Substitutions in a minibinder against a glutathione S-transferase family protein

An arginine on a target loop sits where the first, third and fourth helices of the starting binder converge. Other arginines and a phenylalanine share the site, which belongs to a glutathione S-transferase N-terminal domain family protein from Pseudomonadota. The binder is a helical miniprotein of 76 residues.

Target sequence: MDTNRHPIELIGARTGNCLRVAIAFEEADLPYQVRLLDLRQGEQHDPAHLALNPAGKVPTIIDHLGETDLILSQSNAILLYAAELKPGRLLPLKETDRAIALERYFYFLTDVIAVSHSAFFLRSLGSHAASTALDERSNAALRDAARFVKATRYMGGESFSLADIAAFTIASVNRRHIDWNADAHLKRWFDEVEQRPSARRGMKAFEHSNG

Starting binder sequence: GKLTEEQRRDLYQRFENVLEALEMEFLDKDSDKLDEIFQQLKDGFEEAIENHNREAAEAIIELMKTDEFFNFLKEQ

Predicted starting complex, target first:
């Protein structure tokens, strides 16, 4: 833990999926080091990266566990891994609170993020009307989540959790499409999360080095 | 000649992947000028596709990959 733990290698670029992993590592005080890929040039498809992640996607982490390395992809699985490494930091310890936080985490994964990714896929096929319909569906699901933060301080309850990380990153990517005047609770929640040190550092984790 | 459906889909996939990578690099930069430039890229690409102009579509994609264009966007 203290003397033998290497920083987790976080391989990626500035994408919503990579940003949520960085924010989770920052919030959990998990040491990590970014290995930046240039997605414009397609570096996620280089043989060295494909050896780690055959799907050619980001993020990918390498956690050096002493005897062997854990190579893990799927940003949302990486978030759950981080939660297990730091109990109580990213999910509540009490089982019923934890169940609600997980319910909300999966709401953002399935009803908001996955739908937004499907809209992108359709757009990348040139299917504009269908893509727009899915974007509207995803945005509506995000707006409907305002009811969660009307009831509690955070998306998963009274404690900051993985639910907030998932919600905040997709909301940040789509911030120009959200009517922040429509719901004061959603606005209050977004502003509060944005000012958290973990969110501020995580949102900058993939910035290019200044020589 | 006319773009086949396969050619059209390949061009869209390439364009949208590069466009997303660029938009994410400037996510925190609240600039109406950047928004206008990204919309112009979308409009120009759509016009090229509608006119079956493969060369114009590919030229837009390749421009978006250059460091010169990236640095131009940074100044906006």

All structures and binding effects here are computed predictions, not experimental findings. Each mutant is built on and compared with the template, meaning the best design so far. Substitutions are always in the binder.

Mutant 1. E16Y replaces a helix 1 glutamate that lies against target F120, R123 and S124 and forms a salt bridge with R123. The substitution is predicted to strengthen binding and enters the template. Tyrosine keeps the same neighbours without the salt bridge, and the backbone of binder M64 gains a hydrogen bond to target R40. A neutral side chain may suit this patch better, since partly burying a carboxylate costs it favorable contact with water.

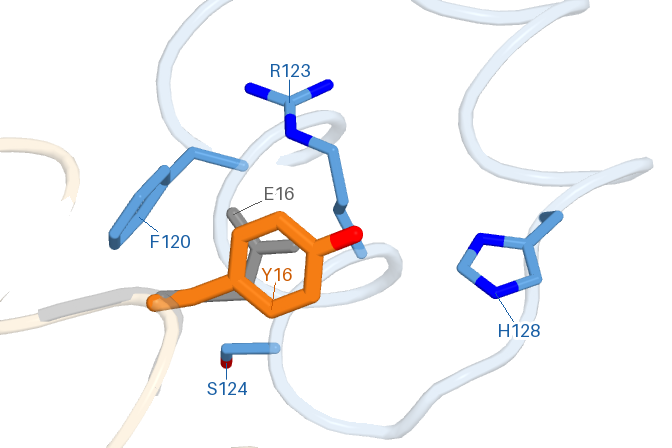
E16Y, with the old side chain in gray, the new one in orange, and target F120, R123, S124 and H128 in blue. Dashes in these pictures mark polar contacts in a single prediction; the text follows the consensus of the predictions, so the two can differ.

Mutant 2. One helical turn along, E20H changes a glutamate resting on target F120. Predicted binding is about the same, so the template keeps E20. Histidine also rests on F120, and a new salt bridge between binder D30 and target R176 brings no evident benefit.

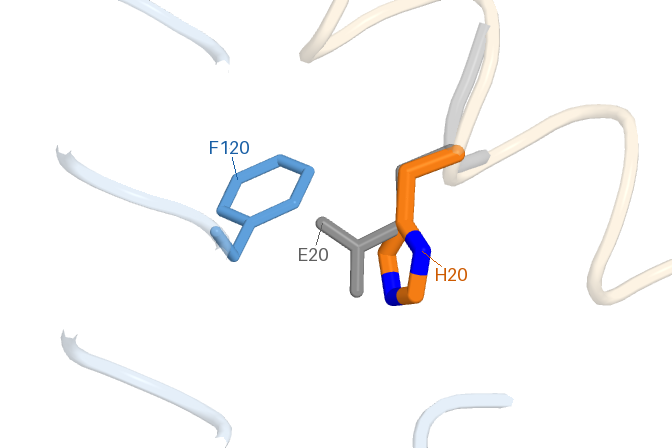
E20H beside target F120.

Mutant 3. N17W+L27F alters a helix 1 asparagine that grazes target F120 and a loop leucine that contacts target S172 and V173. The modelled interface improves, and both substitutions are carried forward. W17 settles against F120, while F27 keeps the leucine's partners and also reaches target R14, L19 and M203. The backbone of binder E25 gains a hydrogen bond to R14. Both larger rings plausibly bury more nonpolar surface, though this mutant cannot divide the credit.

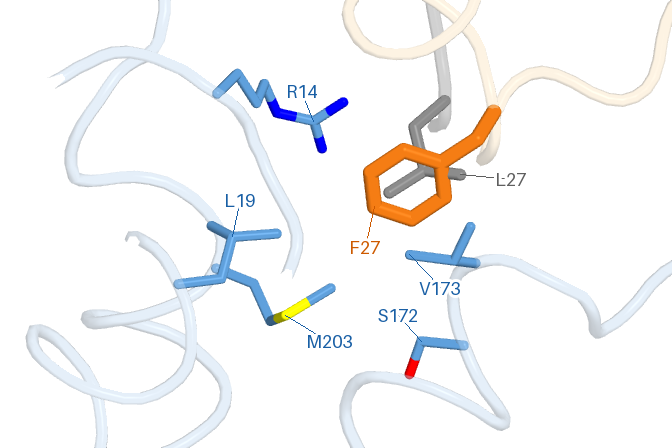
L27F among target R14, L19, S172, V173 and M203.

Mutant 4. R9K exchanges a helix 1 arginine that leans on target L125. By the model, the mutant is about as likely to bind as the template, which stays unchanged. Lysine makes no lasting target contact, while binder V18 now meets target R40. The contact with L125 seems to be worth little.

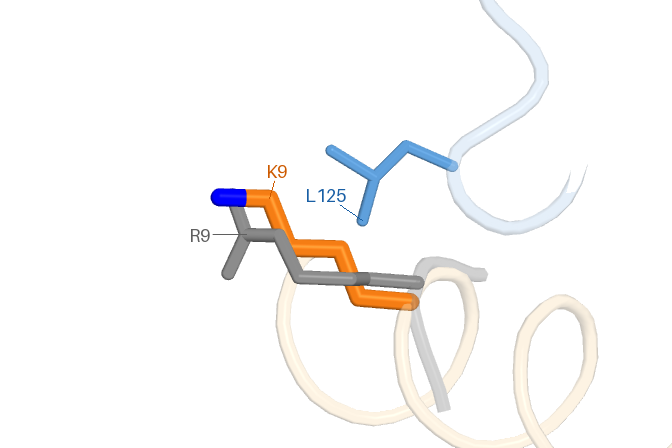
R9K near target L125.

Mutant 5. E20H+A21V+E25M acts on helix 1, where E20 touches target F120, A21 touches target L39 and R40, and E25 lies against target R14 with a backbone hydrogen bond to it. Together they are predicted to stabilize the complex, and all three join the template. H20 and V21 keep the old partners, and M25 retains the hydrogen bond while reaching target R40 and H208. Binder W17 gains contact with L39, and binder K65 with target R40 and Q41. Meanwhile, binder Y16 leaves F120, and binder L22 and M64 leave R40. Since E20H alone makes no difference on an earlier template, added nonpolar bulk at positions 21 and 25 is the likelier cause, though neither is isolated.

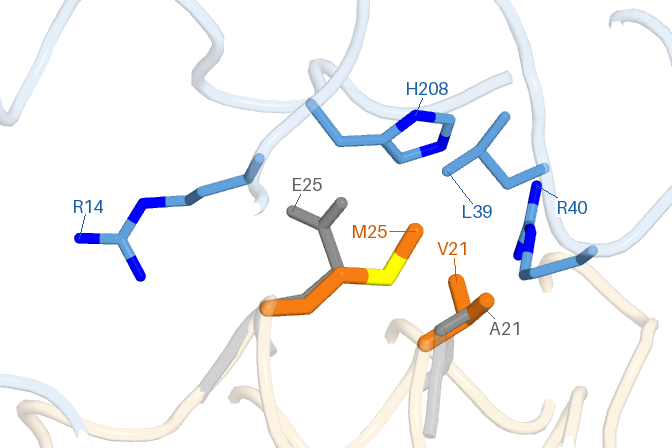
E25M and A21V with target R14, L39, R40 and H208.

Mutant 6. F70Y adds a hydroxyl to a helix 4 ring that now sits against target H208. The modelled interface neither improves nor deteriorates, and F70 stays. Tyrosine meets the same histidine, which suggests that the ring supplies the contact and the hydroxyl adds little.

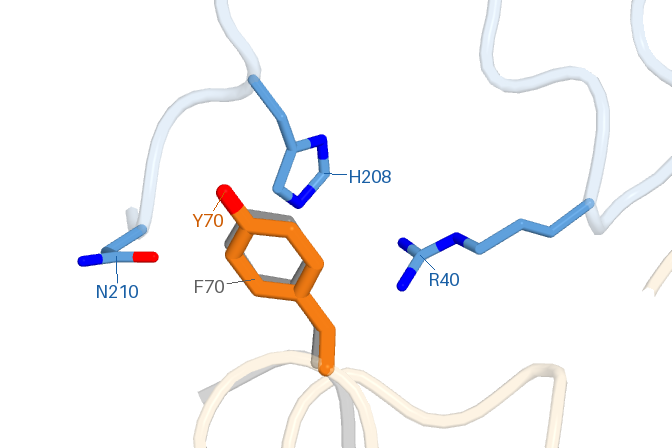
F70Y with target R40, H208 and N210.

Mutant 7. D28P replaces the loop aspartate that forms a salt bridge with target R14. This is predicted to weaken binding and is not kept. Proline only brushes target R14 and R175. The backbone hydrogen bond to R14 passes from binder M25 to F27, and binder K65 loses its packing against target Q41. Losing the charge pair is a likely cause, although proline may also distort the loop.

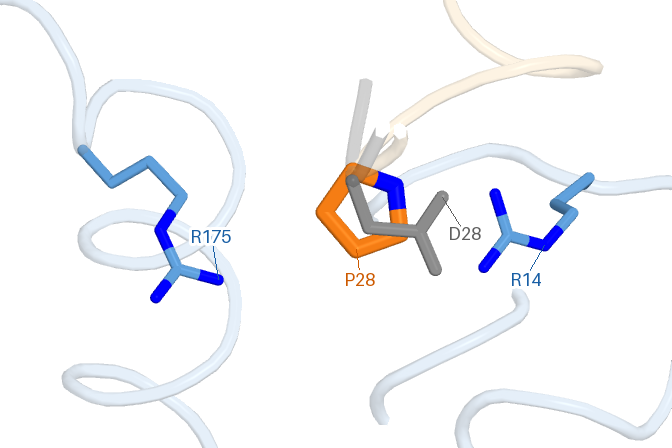
D28P next to target R14 and R175.

Mutant 8. Y16Q removes a ring lying across target R123, S124 and H128. Predicted binding holds level, and the template retains Y16. Glutamine contacts only S124, so the ring appears dispensable. The gain in mutant 1 may therefore owe more to removing glutamate than to adding tyrosine.

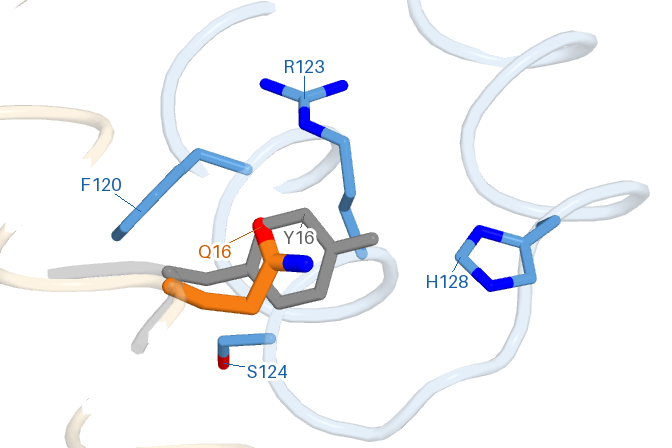
Y16Q with target F120, R123, S124 and H128.

Mutant 9. Y16H+F70W swaps both the tyrosine against target R123, S124 and H128 and the phenylalanine against target H208. The pair is less likely to bind, by the model, and is dropped. H16 keeps R123 and S124 but not H128, and W70 still meets H208. Y16Q also loses H128 and pays no penalty, so the contacts do not explain this result, and either substitution could be responsible.

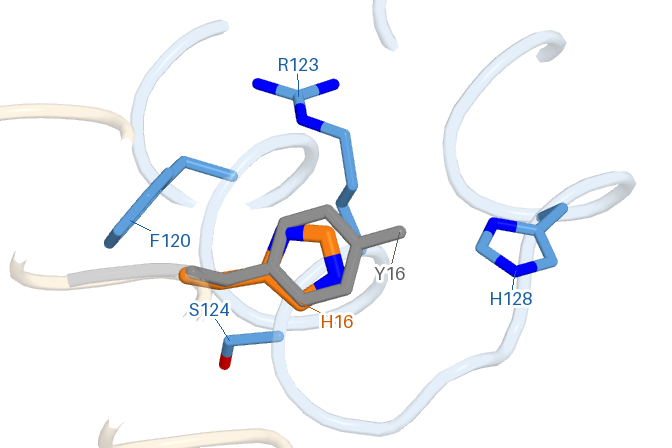
Y16H with target F120, R123, S124 and H128.

Mutant 10. E46T shortens a helix 2 side chain that hydrogen bonds to target H128. The predicted stability of the complex is essentially unchanged, and E46 remains. Threonine has no persistent contact with the target. The lost bond is probably cheap to give up because water can satisfy the histidine instead.

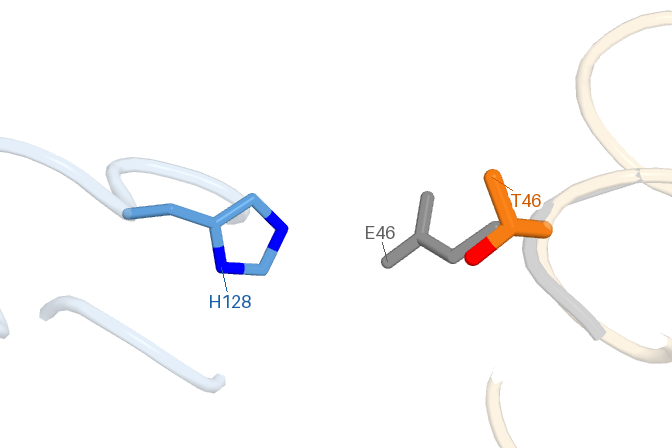
E46T near target H128.

Mutant 11. W17T+M25E+K65R spans helices 1 and 3. W17 contacts target L39 and F120 and hydrogen bonds to the L39 backbone, M25 lies against target R40 and H208, and K65 against target R40 and Q41. The modelled interface deteriorates sharply, so the template stands. T17 hardly reaches F120, and E25 keeps only the backbone hydrogen bond to target R14. R65 hydrogen bonds with R40 and Q41, and binder L22 and F70 move onto R40. Lost nonpolar packing probably outweighs these additions, but the damage cannot be assigned to one position from this mutant.

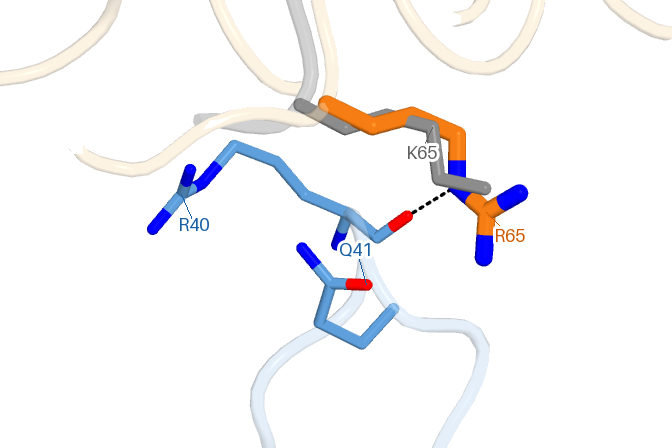
K65R beside target R40 and Q41.

Mutant 12. D35E lengthens a helix 2 acid that forms a salt bridge with target R176. No real change in binding is predicted, and the template keeps D35. Glutamate preserves the bridge and lies along the arginine, which also pairs with binder D32. Either acid seems adequate, perhaps because extra charge pairs gain little in competition with water.

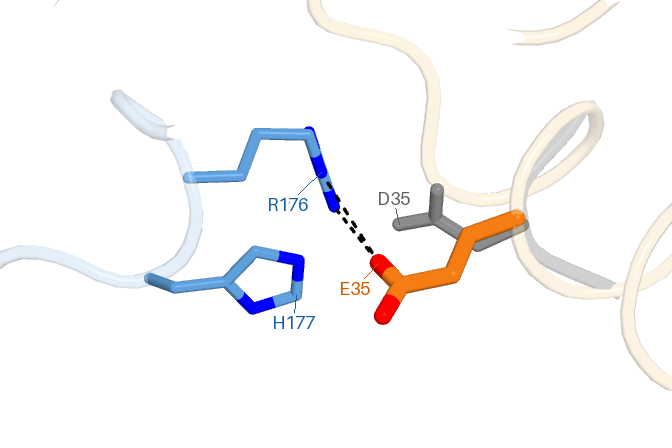
D35E with target R176 and H177.

Mutant 13. L22F+D28N changes a helix 1 leucine that skims target R40 and the aspartate paired with target R14. The combination is predicted to destabilize the complex greatly, and neither substitution is retained. N28 makes only glancing contact with target R14, R175 and M203. Binder F22 and F70 press against R40, binder M25 and K65 lose their packing there, and binder M24 loses its packing against R14. As with D28P, the missing salt bridge probably hurts, and F22 may add to the cost by displacing its neighbours.

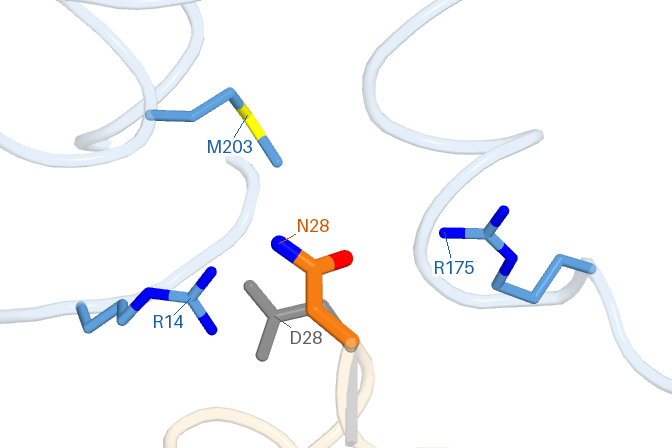
D28N with target R14, R175 and M203.

Mutant 14. F70Q puts an amide in place of the ring against target H208. By the model, this mutant is less likely to bind, and F70 stays. Glutamine leaves H208 to lie against target R40 and hydrogen bond with it, while binder K65 trades its packing against R40 for a backbone hydrogen bond. Given that tyrosine is tolerated, a six-membered ring beside H208 seems more useful than these polar contacts.

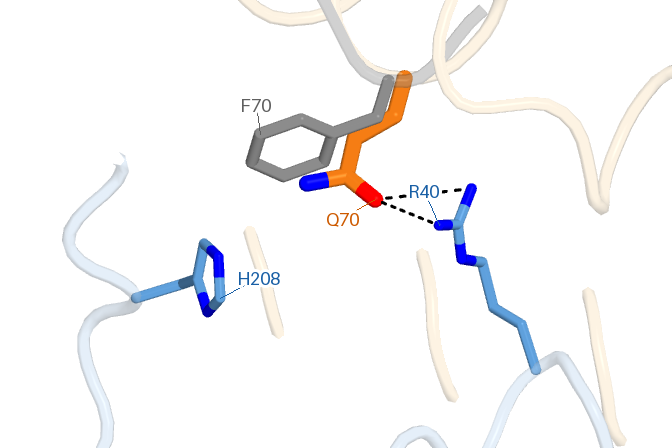
F70Q with target R40 and H208.

Mutant 15. M24L+T66V+D67N alters a methionine touching target R14, T15 and V173, a threonine whose backbone hydrogen bonds to target R40, and an aspartate that forms a salt bridge with R40. Binding is predicted to weaken, and the template is unchanged. L24 keeps T15, V173 and the backbone hydrogen bond to R14, but no longer lies against that arginine. V66 scarcely meets R40, and N67 offers it only a neutral hydrogen bond. Binder V18, L22 and M64 gain contacts with R40, while binder K65 and F70 lose packing against target Q41 and H208, respectively. The lost charge pair and the poorer fit at R14 are plausible causes that cannot be separated here.

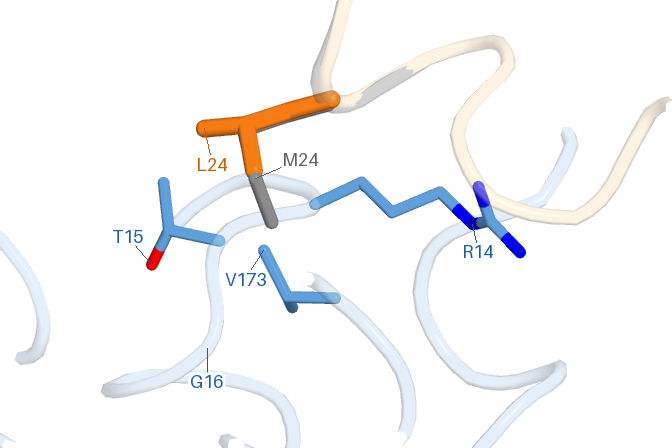
M24L with target R14, T15, G16 and V173.

Mutant 16. W17T, now alone, removes the indole that spans target L39 and F120 and hydrogen bonds to the L39 backbone. The model makes this mutant far less likely to bind, and W17 remains. Threonine has only a faint contact with F120, and binder M25 loses its backbone hydrogen bond to target R14. Like the original asparagine, threonine appears too small to link these two parts of the target. This substitution could by itself account for mutant 11.

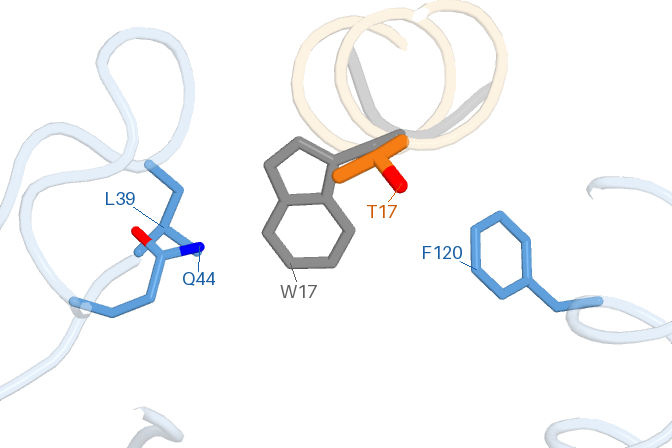
W17T with target L39, Q44 and F120.

Mutant 17. Y12L replaces a helix 1 tyrosine resting against target G126. The modelled interface is about as good as before, and Y12 is kept. Leucine makes just a light contact with target S124 and L125. Together with R9K, this suggests that the early part of helix 1 contributes little.

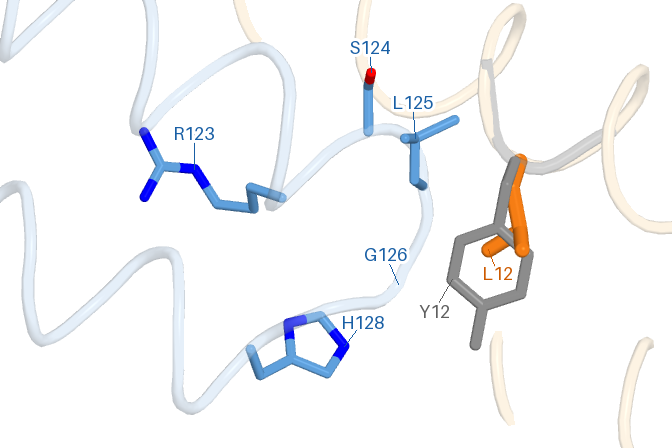
Y12L with target R123, S124, L125, G126 and H128.

The best design overall is mutant 5, which carries E16Y+N17W+E20H+A21V+E25M+L27F relative to the start. By the model, it is far more likely to bind than the starting design, and its interface is predicted with confidence.

Final binder sequence: GKLTEEQRRDLYQRFYWVLHVLEMMFFDKDSDKLDEIFQQLKDGFEEAIENHNREAAEAIIELMKTDEFFNFLKEQ

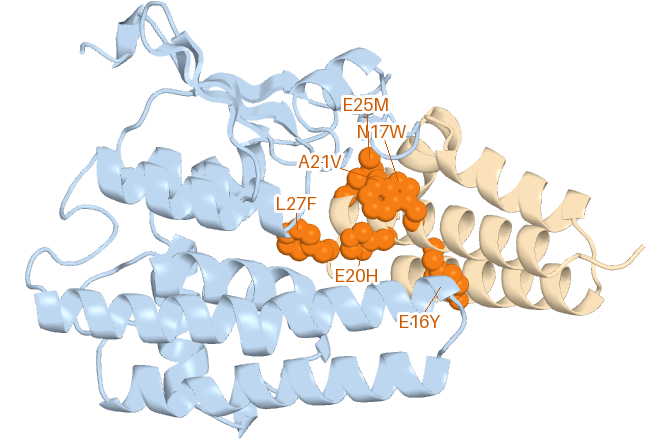
The final complex, with the target in pale blue, the binder in pale orange and the side chains that differ from the start as orange spheres.

The predictions favor an interface carried by the later part of helix 1 and the following loop. The clearest preferences are tryptophan at binder position 17, spanning target L39 and F120, and aspartate at 28, paired with target R14. On helix 4, they favor phenylalanine or tyrosine at 70, against target H208.

Support for other positions comes only from combined substitutions. It points to phenylalanine at binder position 27, among target L19, V173 and M203, and to methionine at 24, against target R14. Around target R40, it points to valine at 21, methionine at 25 and aspartate at 67. Binder position 16 does better in the model with tyrosine or glutamine than with glutamate, while positions 9, 12, 20, 35 and 46 tolerate the substitutions tried.

The predictions argue against shrinking binder W17, removing the charge of D28, or trading the ring of F70 for an amide. Nor do they reliably reward new contacts with target R40 when those come at the expense of existing packing.